Biochemist: This site mixes exposed hydrocarbon with acidic and basic side chains, so a binder must cover greasy patches without stranding charges. The target is a UTP23-like rRNA-processing protein from flowering plants.

Target: MKVKKQKRHRRAVRFYTACFGFREPFKVLCDGTFVHHLLVNKIVPADTAIANILGAQVKLFTTRCVLEELRSLGKSYTDSYNAAQILSTARCDHEQRKSAVNCLTEVIGEKNDEHFYVATQDAELRRKFHEVCYLNYLLL

Starting antibody Fv: VH: EVQLQQSGPDLVKPGASVKISCKTSGYSFTYDQMHWVKQSHGKSLEWIGGINLYFGDTSYNQKFKDKATMTVDKSSSTGYMELRSLTSEDSAVYYCTRMVDDEEDGDKVFYWGQGTLVTVSS VL: DIQMTQTTSSLSASLGDRVTITCSASQGIIYNFNWYQQKPDGTVKLLIYYASSLLSGVPSRFSGSGSGTDYSLTISNLEPEDIATYYCQQLYGLKLTFGGGTKLEIK

A model of the two together, with the target as the first chain:
Amino acid sequence: MKVKKQKRHRRAVRFYTACFGFREPFKVLCDGTFVHHLLVNKIVPADTAIANILGAQVKLFTTRCVLEELRSLGKSYTDSYNAAQILSTARCDHEQRKSAVNCLTEVIGEKNDEHFYVATQDAELRRKFHEVCYLNYLLL
Amino acid sequence: EVQLQQSGPDLVKPGASVKISCKTSGYSFTYDQMHWVKQSHGKSLEWIGGINLYFGDTSYNQKFKDKATMTVDKSSSTGYMELRSLTSEDSAVYYCTRMVDDEEDGDKVFYWGQGTLVTVSS
Amino acid sequence: DIQMTQTTSSLSASLGDRVTITCSASQGIIYNFNWYQQKPDGTVKLLIYYASSLLSGVPSRFSGSGSGTDYSLTISNLEPEDIATYYCQQLYGLKLTFGGGTKLEIK
């Protein structure tokens, strides 16, 4: 199971490098569902684990809106909030909080000029990003 | 860049309290943090606790949870740490340090205050 | 609950030497890993963040490496101004954890 997903992700890395000029370290934009998944499954250190899956160096990012969403979910998500707080910040222009779905969609923009990978377990984000050829996502 | 200015040295009696201030340049992000660190003479750095500068969320080292209280005043961009029931073991230099986002790449970096010497005289 | 261990508490070296200071974490997680220099006057400054990123203004003779549980700080050409105590530190949420420090002295 893990080997098949790893092969898919490594093919995607080669494709986005060749066709869209993605370069190491690959920027991985994480939502709250992905951070929570890493913690529940004890995937640590996350940057090393993701780098092994992709076969490339990575840098993990999140946004202020994702952090605020995790904080609002209360005590059962405290570990996810704590883990997300230490990721690098991809600046969003949102004065008021947006949902993680809307925030990440806007941060990526129409052409994904920052060359983000999106790391999510959220079905709505998966559907949105599956249909966009210049954007790839990481599902564990 | 970001500057942290701590209050000056204090000489205090056993059993009293002391409140140390740490003034910083204004808050730029909701999740910036301030941390307090103790260093007794000749000893290593010891974390006391951390506070979110906007929301006031706190986390304390278990060793200090009954000794220290951290607060912030958003209007003056100043963090405070109060130490209570002072004993000679509380004589140390106390540092504040602030975690901020680097504007260029969003990385988390720390800036330190100059330290505040607290002396508990017998 | 992460412990940070610097097994070498004191280190002597000659000017011009290559010096390596190590730090081990009790477990790996998603976290920020930093190196600090504390000068004898008590001044504390960040040198390295995210294990290997050199802070602007820090001399290029300093470098950091490592991942997972094992990290190191290297000074490639020891200068007199490098006399200091070096601390590793990890951040998780609102919790900081420091190593015990390594005091660097010139022979």
């Amino acid at each position: 199971m893990k080997v098949k997903k790893q092969k898919r992700h490594r093919r995607a890395v080669r494709f986005y490098t060749a066709c869209f000029g993605f370069r190491e370290p690959f920027k991985v934009l994480c939502d709250g569902t992905f951070v929570h998944h890493l913690l529940v499954n004890k995937i640590v250190p996350a940057d090393t684990a993701i780098a092994n899956i992709l076969g490339a160096q990575v840098k993990l990012f999140t946004t202020r809106c994702v952090l605020e969403e995790l904080r609002s979910l209360g005590k059962s998500y405290t570990d996810s909030y704590n883990a997300a707080q230490i990721l690098s910040t991809a600046r969003c222009d949102h004065e008021q909080r947006k949902s993680a779905v809307n925030c990440l969609t806007e941060v990526i923009g129409e052409k994904n000029d920052e060359h983000f990978y999106v790391a999510t377990q959220d079905a709505e984000l998966r559907r949105k990003f599956h249909e966009v050829c210049y954007l790839n996502y990481l599902l564990l | 860049e970001v500057q942290l200015q701590q209050s000056g040295p204090d000489l205090v009696k056993p059993g009293a309290s002391v409140k140390i201030s740490c003034k910083t340049s204004g808050y730029s992000f909701t999740y910036d943090q301030m941390h307090w660190v103790k260093q007794s003479h000749g000893k290593s750095l010891e974390w006391i606790g951390g506070i979110n500068l906007y929301f006031g969320d706190t986390s304390y080292n278990q060793k200090f949870k009954d000794k220290a209280t951290m607060t912030v005043d958003k209007s003056s961009s100043t963090g405070y740490m109060e130490l209570r029931s002072l004993t000679s073991e509380d004589s140390a230099v106390y540092y504040c340090t602030r975690m901020v986002d680097d504007e260029e790449d969003g990385d988390k970096v720390f800036y330190w205050g100059q330290g505040t010497l607290v002396t508990v005289s017998s | 609950d992460i412990q940070m261990t610097q097994t070498t508490s004191s280190l002597s070296a000659s000017l011009g030497d290559r010096v390596t200071i190590t730090c081990s974490a009790s477990q790996g997680i998603i976290y920020n890993f930093n190196w600090y220099q504390q000068k004898p006057d008590g001044t504390v400054k960040l040198l390295i963040y995210y294990a290997s990123s050199l802070l602007s203004g820090v001399p290029s003779r300093f470098s950091g490496s490592g991942s997972g549980t094992d990290y190191s700080l290297t000074i490639s050409n020891l200068e007199p101004e490098d006399i200091a105590t070096y601390y590793c530190q990890q951040l998780y949420g609102l919790k900081l954890t420091f190593g015990g420090g390594t005091k660097l002295e010139i022979k």

Structural biologist: All structures and binding outcomes here are computed, not measured. H: and L: mark the antibody's heavy and light chains, each numbered sequentially, and unprefixed residues are the target's. Each round alters the template, the best design so far.

Biochemist: Briefly, L:I29V and binding?

Structural biologist: No real effect is predicted, so the template stays. Both side chains only graze P45 from CDR-L1, suggesting the lost methyl group matters little.

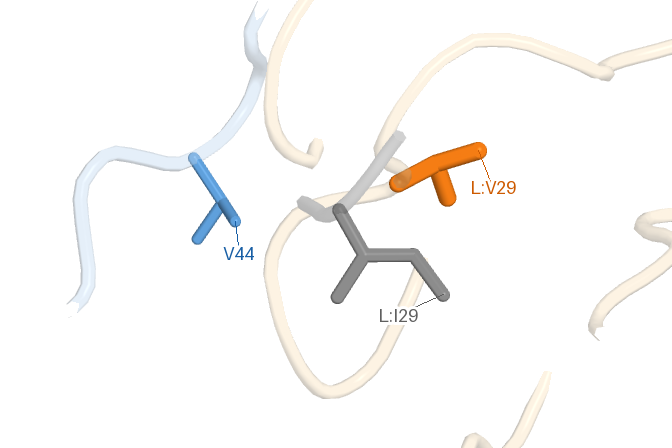
L:I29V near V44, with the old side chain gray, the new one orange and target residues blue. Dashes in these pictures mark polar contacts in a single prediction; the text goes by what most predictions agree on, which may be fewer bonds.

Biochemist: Will the target be bound less tightly after H:G106S?

Structural biologist: No, about equally tightly in the prediction, and glycine stays. This CDR-H3 position trades a backbone hydrogen bond with T89 for one to S88. H:D105 gains a bond to K59, while H:D107 and L:Y50 lose theirs to S88, so the changes may cancel.

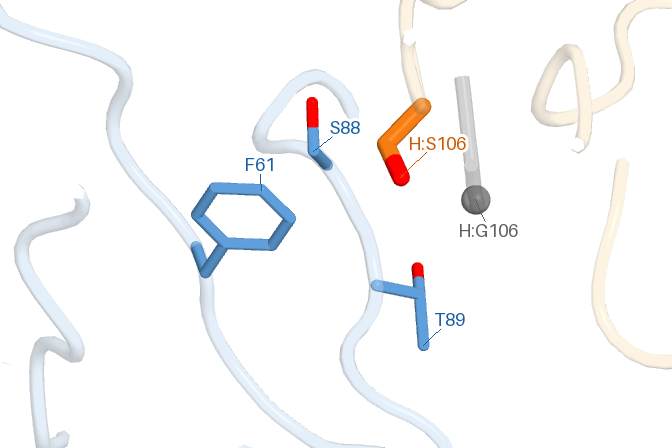
H:G106S with F61, S88 and T89.

Biochemist: Is binding preserved, improved or reduced following H:D57L with L:Y50H?

Structural biologist: Greatly reduced, by prediction, so both are dropped. In the template, H:D57 in CDR-H2 forms a salt bridge with R71, and L:Y50 in CDR-L2 hydrogen-bonds to S88. Leucine cannot pair with a charge, and histidine has a shorter reach, but the variant has no reliable pose to show which matters.

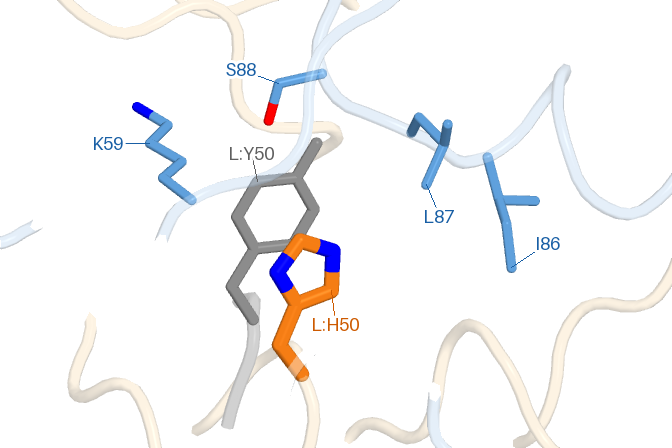
L:Y50H with K59, I86, L87 and S88.

Biochemist: I'm curious whether H:K108I, L:L91W and L:L94Q leave the target bound more firmly.

Structural biologist: No, far less firmly as modelled, and none is kept. H:K108 in CDR-H3 lies against I86 and hydrogen-bonds to T89, a bond isoleucine's side chain cannot make. In CDR-L3, L:L91 also meets I86, where tryptophan may be too bulky, while L:L94 has no consistent contact. The variant's placement is uncertain, so these remain guesses.

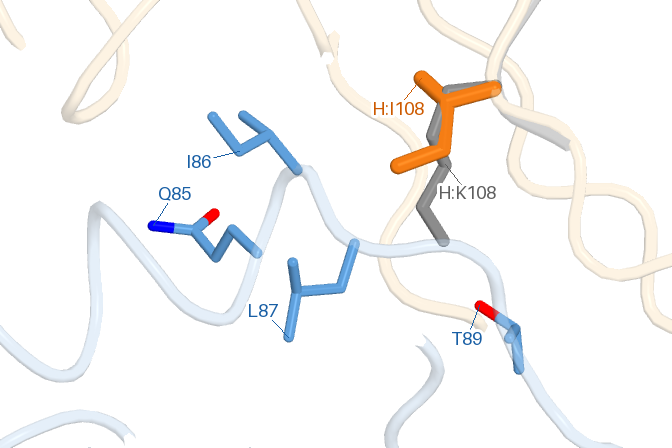
H:K108I laid onto the earlier pose, with Q85, I86, L87 and T89.

Biochemist: Would H:T30D with L:I30L be preferred over the template?

Structural biologist: Yes, it is predicted to bind better and becomes the template. In CDR-L1, isoleucine only brushes V44, A46, A83 and I86, whereas leucine settles against A46 and D47, perhaps because it branches farther out. In CDR-H1, threonine skims R64 and E68, and aspartate finds no stable partner. The contacts point toward leucine, but neither substitution is tested alone.

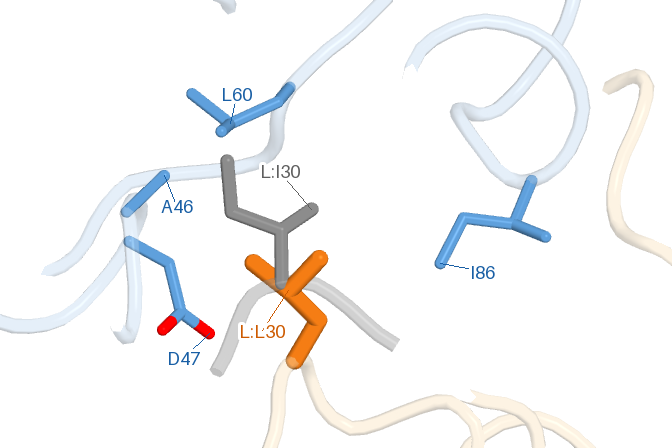
L:I30L with A46, D47, L60 and I86, the old binder laid onto the new pose.

Biochemist: Describe how the L:G93L variant binds compared with the template.

Structural biologist: More tightly, according to the prediction, and it carries forward. Glycine in CDR-L3 makes only glancing contact with N82, A83 and I86, while leucine rests on A83. This lone substitution probably helps by covering a nonpolar patch of helix.

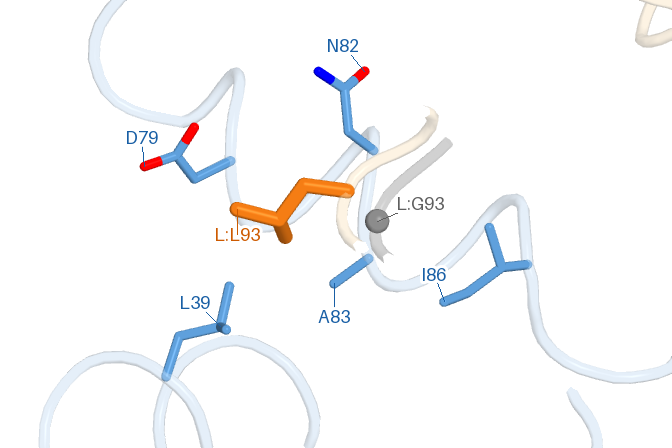
L:G93L with L39, D79, N82, A83 and I86.

Biochemist: Briefly, L:Y50H plus L:L93V and binding?

Structural biologist: They are predicted to impair it severely and are discarded. The shorter valine loses A83, and histidine hardly reaches K59, against which tyrosine now lies. H:Y31 and H:K108 also lose backbone partners at E68 and Q85. L:Y50H has now appeared in two large losses, though never alone.

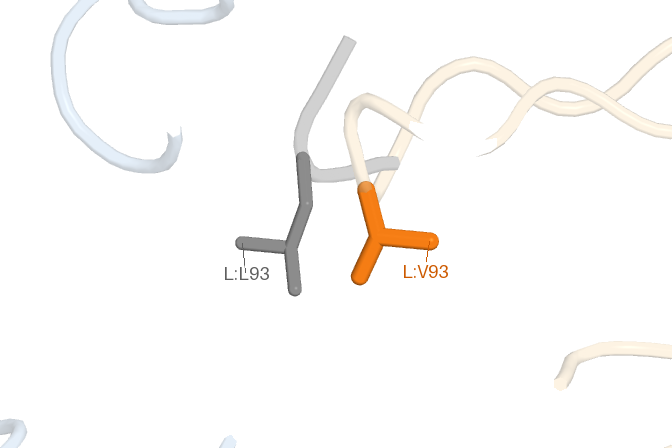
L:L93V, the old binder laid onto the new pose, with no target residue close enough to draw.

Biochemist: Will the target be bound less tightly after L:Y50R and L:L91S?

Structural biologist: No, about as tightly in the model, so the template stands. Arginine keeps tyrosine's packing against K59 despite bringing like charges together, and serine gives up most of leucine's contact with I86. New contacts from H:Y31 to E68 and H:D105 to K59 may compensate.

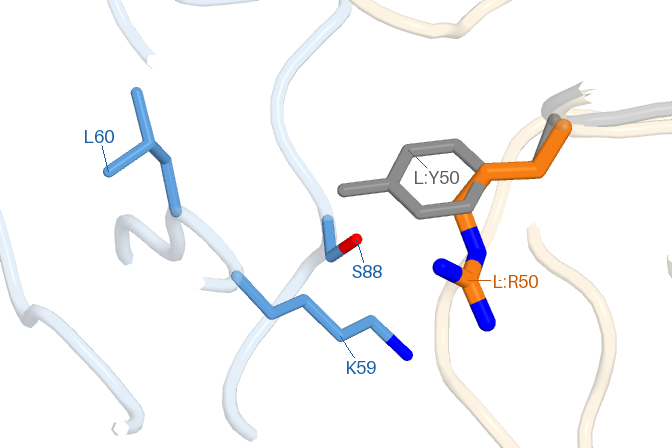
L:Y50R with K59, L60 and S88.

Biochemist: Is binding preserved, improved or reduced following H:F55Y, L:L30R and L:N32S?

Structural biologist: Improved, as computed, and all three enter the template. In CDR-H2, tyrosine keeps phenylalanine's contact with R71 and adds a hydrogen bond to E68, which suits its hydroxyl. In CDR-L1, arginine merely grazes D47, where leucine lay against D47 and I86, and serine loses asparagine's bond to the I86 backbone. However, L:Y31 gains packing on I86 and L87, and H:D101 on T89. The hydroxyl is a plausible contributor, but its share is unknown.

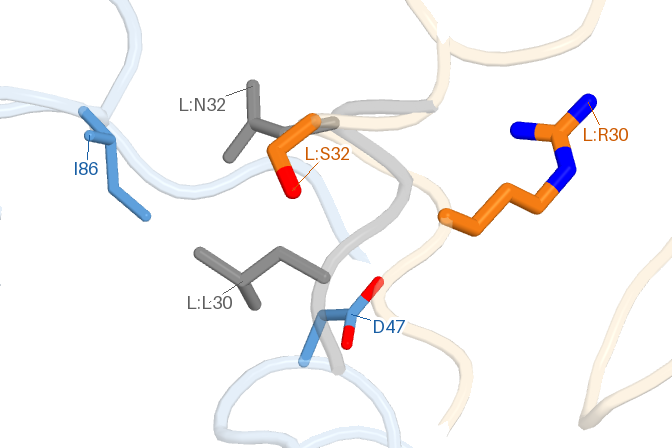
L:L30R and L:N32S with D47 and I86, the old binder laid onto the new pose.

Biochemist: I wonder whether H:G106D leaves the target bound more firmly.

Structural biologist: No, much less firmly by prediction, so glycine remains. Its backbone bonds to that of T89, whereas the aspartate variant yields no dependable pose. Since serine was tolerated earlier, I infer that this spot accepts a small neutral side chain but not a larger, charged one.

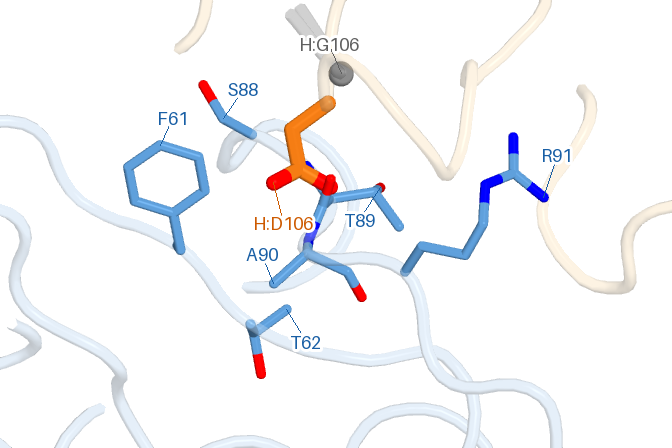
H:G106D laid onto the earlier pose, with F61, S88, T89 and R91.

Biochemist: Would L:S32G be preferred over the template?

Structural biologist: No, the template is predicted to bind better and stays. Serine's faint contact with I86 disappears, as do those of H:D101 with T89 and L:L93 with L39. So slight a direct contact hardly explains the loss, but glycine may loosen CDR-L1.

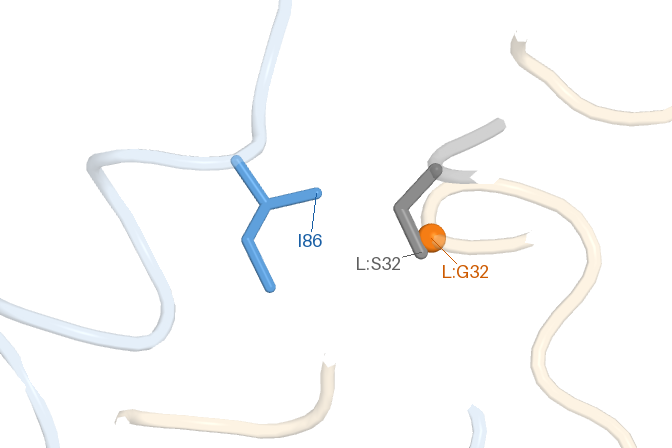
L:S32G with I86.

Biochemist: Describe how the H:D30E variant binds compared with the template.

Structural biologist: Its modelled binding is about the same, and aspartate is retained. In this template H:D30 lies against R64 and forms a salt bridge with it. The longer glutamate pairs with R97 instead, apparently an even exchange.

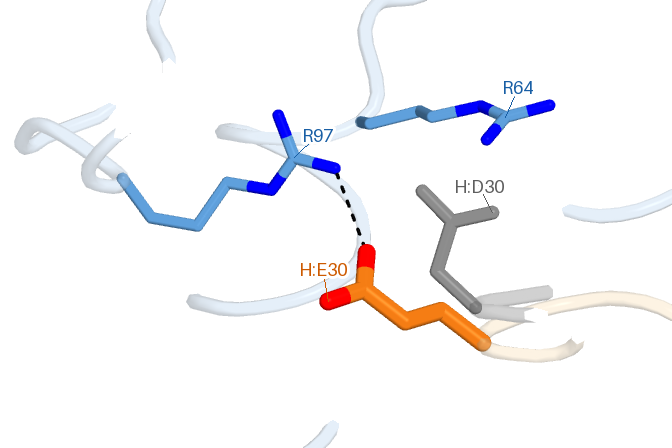
H:D30E with R64 and R97.

Biochemist: Briefly, H:D30Q, L:G28S and L:Y92G and binding?

Structural biologist: They impair it in the prediction, and none is adopted. Neutral glutamine forfeits the R64 salt bridge and only skims E68. Serine in CDR-L1 brushes P45 as glycine did. In CDR-L3, removing tyrosine's ring ends light contacts with L39 and V44, and neighbouring L:L93 loses D79. Either the missing charge or the missing ring could be responsible.

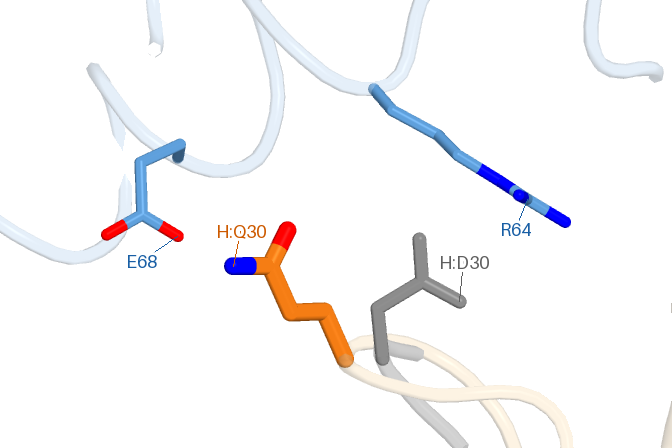
H:D30Q with R64 and E68.

Biochemist: Will the target be bound less tightly after L:G28D and L:Y50W?

Structural biologist: Yes, less tightly as modelled, so neither is kept. Aspartate presses on P45, which glycine only grazed, and tryptophan lies against K59 as tyrosine did. But L:Q27 loses V44, and L:Y31 loses D47 and L87, suggesting that added bulk at either position displaces CDR-L1.

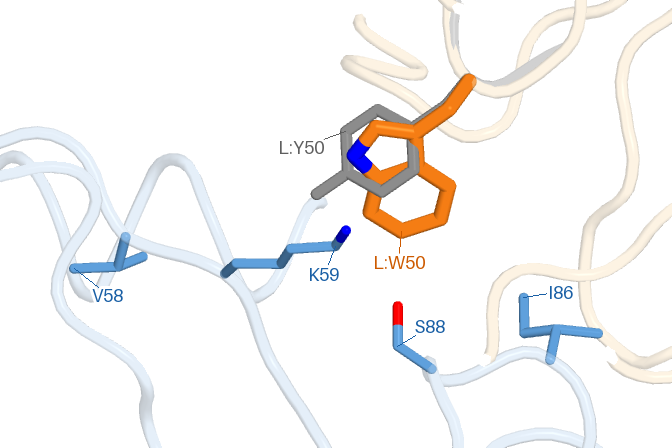
L:Y50W with V58, K59, I86 and S88.

Biochemist: Which design comes out best overall?

Structural biologist: The template from round nine, which differs from the start by H:T30D, H:F55Y, L:I30R, L:N32S and L:G93L. It is predicted to bind far better than the start, with a confidently modelled interface.

Final design: VH: EVQLQQSGPDLVKPGASVKISCKTSGYSFDYDQMHWVKQSHGKSLEWIGGINLYYGDTSYNQKFKDKATMTVDKSSSTGYMELRSLTSEDSAVYYCTRMVDDEEDGDKVFYWGQGTLVTVSS VL: DIQMTQTTSSLSASLGDRVTITCSASQGIRYSFNWYQQKPDGTVKLLIYYASSLLSGVPSRFSGSGSGTDYSLTISNLEPEDIATYYCQQLYLLKLTFGGGTKLEIK

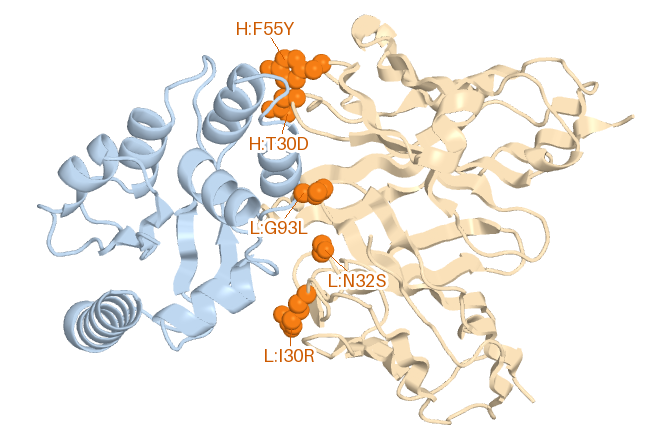
The whole final complex, with the target pale blue, the binder pale orange and side chains that differ from the start as orange spheres.

Biochemist: What does this target want from a binder?

Structural biologist: The predictions favor acids facing its basic residues: H:D30 and H:D101 at R64, H:D57 at R71, and H:D107 at K59. Glutamate also serves at H:30. They favor tyrosines that both pack and hydrogen-bond, with H:Y31 along the helix bearing R64 and E68, and H:Y55 between E68 and R71. H:Q33, H:G106 and H:K108 supply hydrogen bonds to Q85 and T89.

On the light chain, they favor leucine at L:93 covering L39, D79 and A83, the clearest gain from one substitution, with L:Y31 and L:L91 around I86 and L:Y50 against K59.

Avoid aspartate at H:106 and glycine at L:32, each predicted to weaken binding on its own. Be wary of histidine or tryptophan at L:50, shortening L:L93, or removing the charges at H:30, H:57 and H:108, though that evidence comes only from combined substitutions.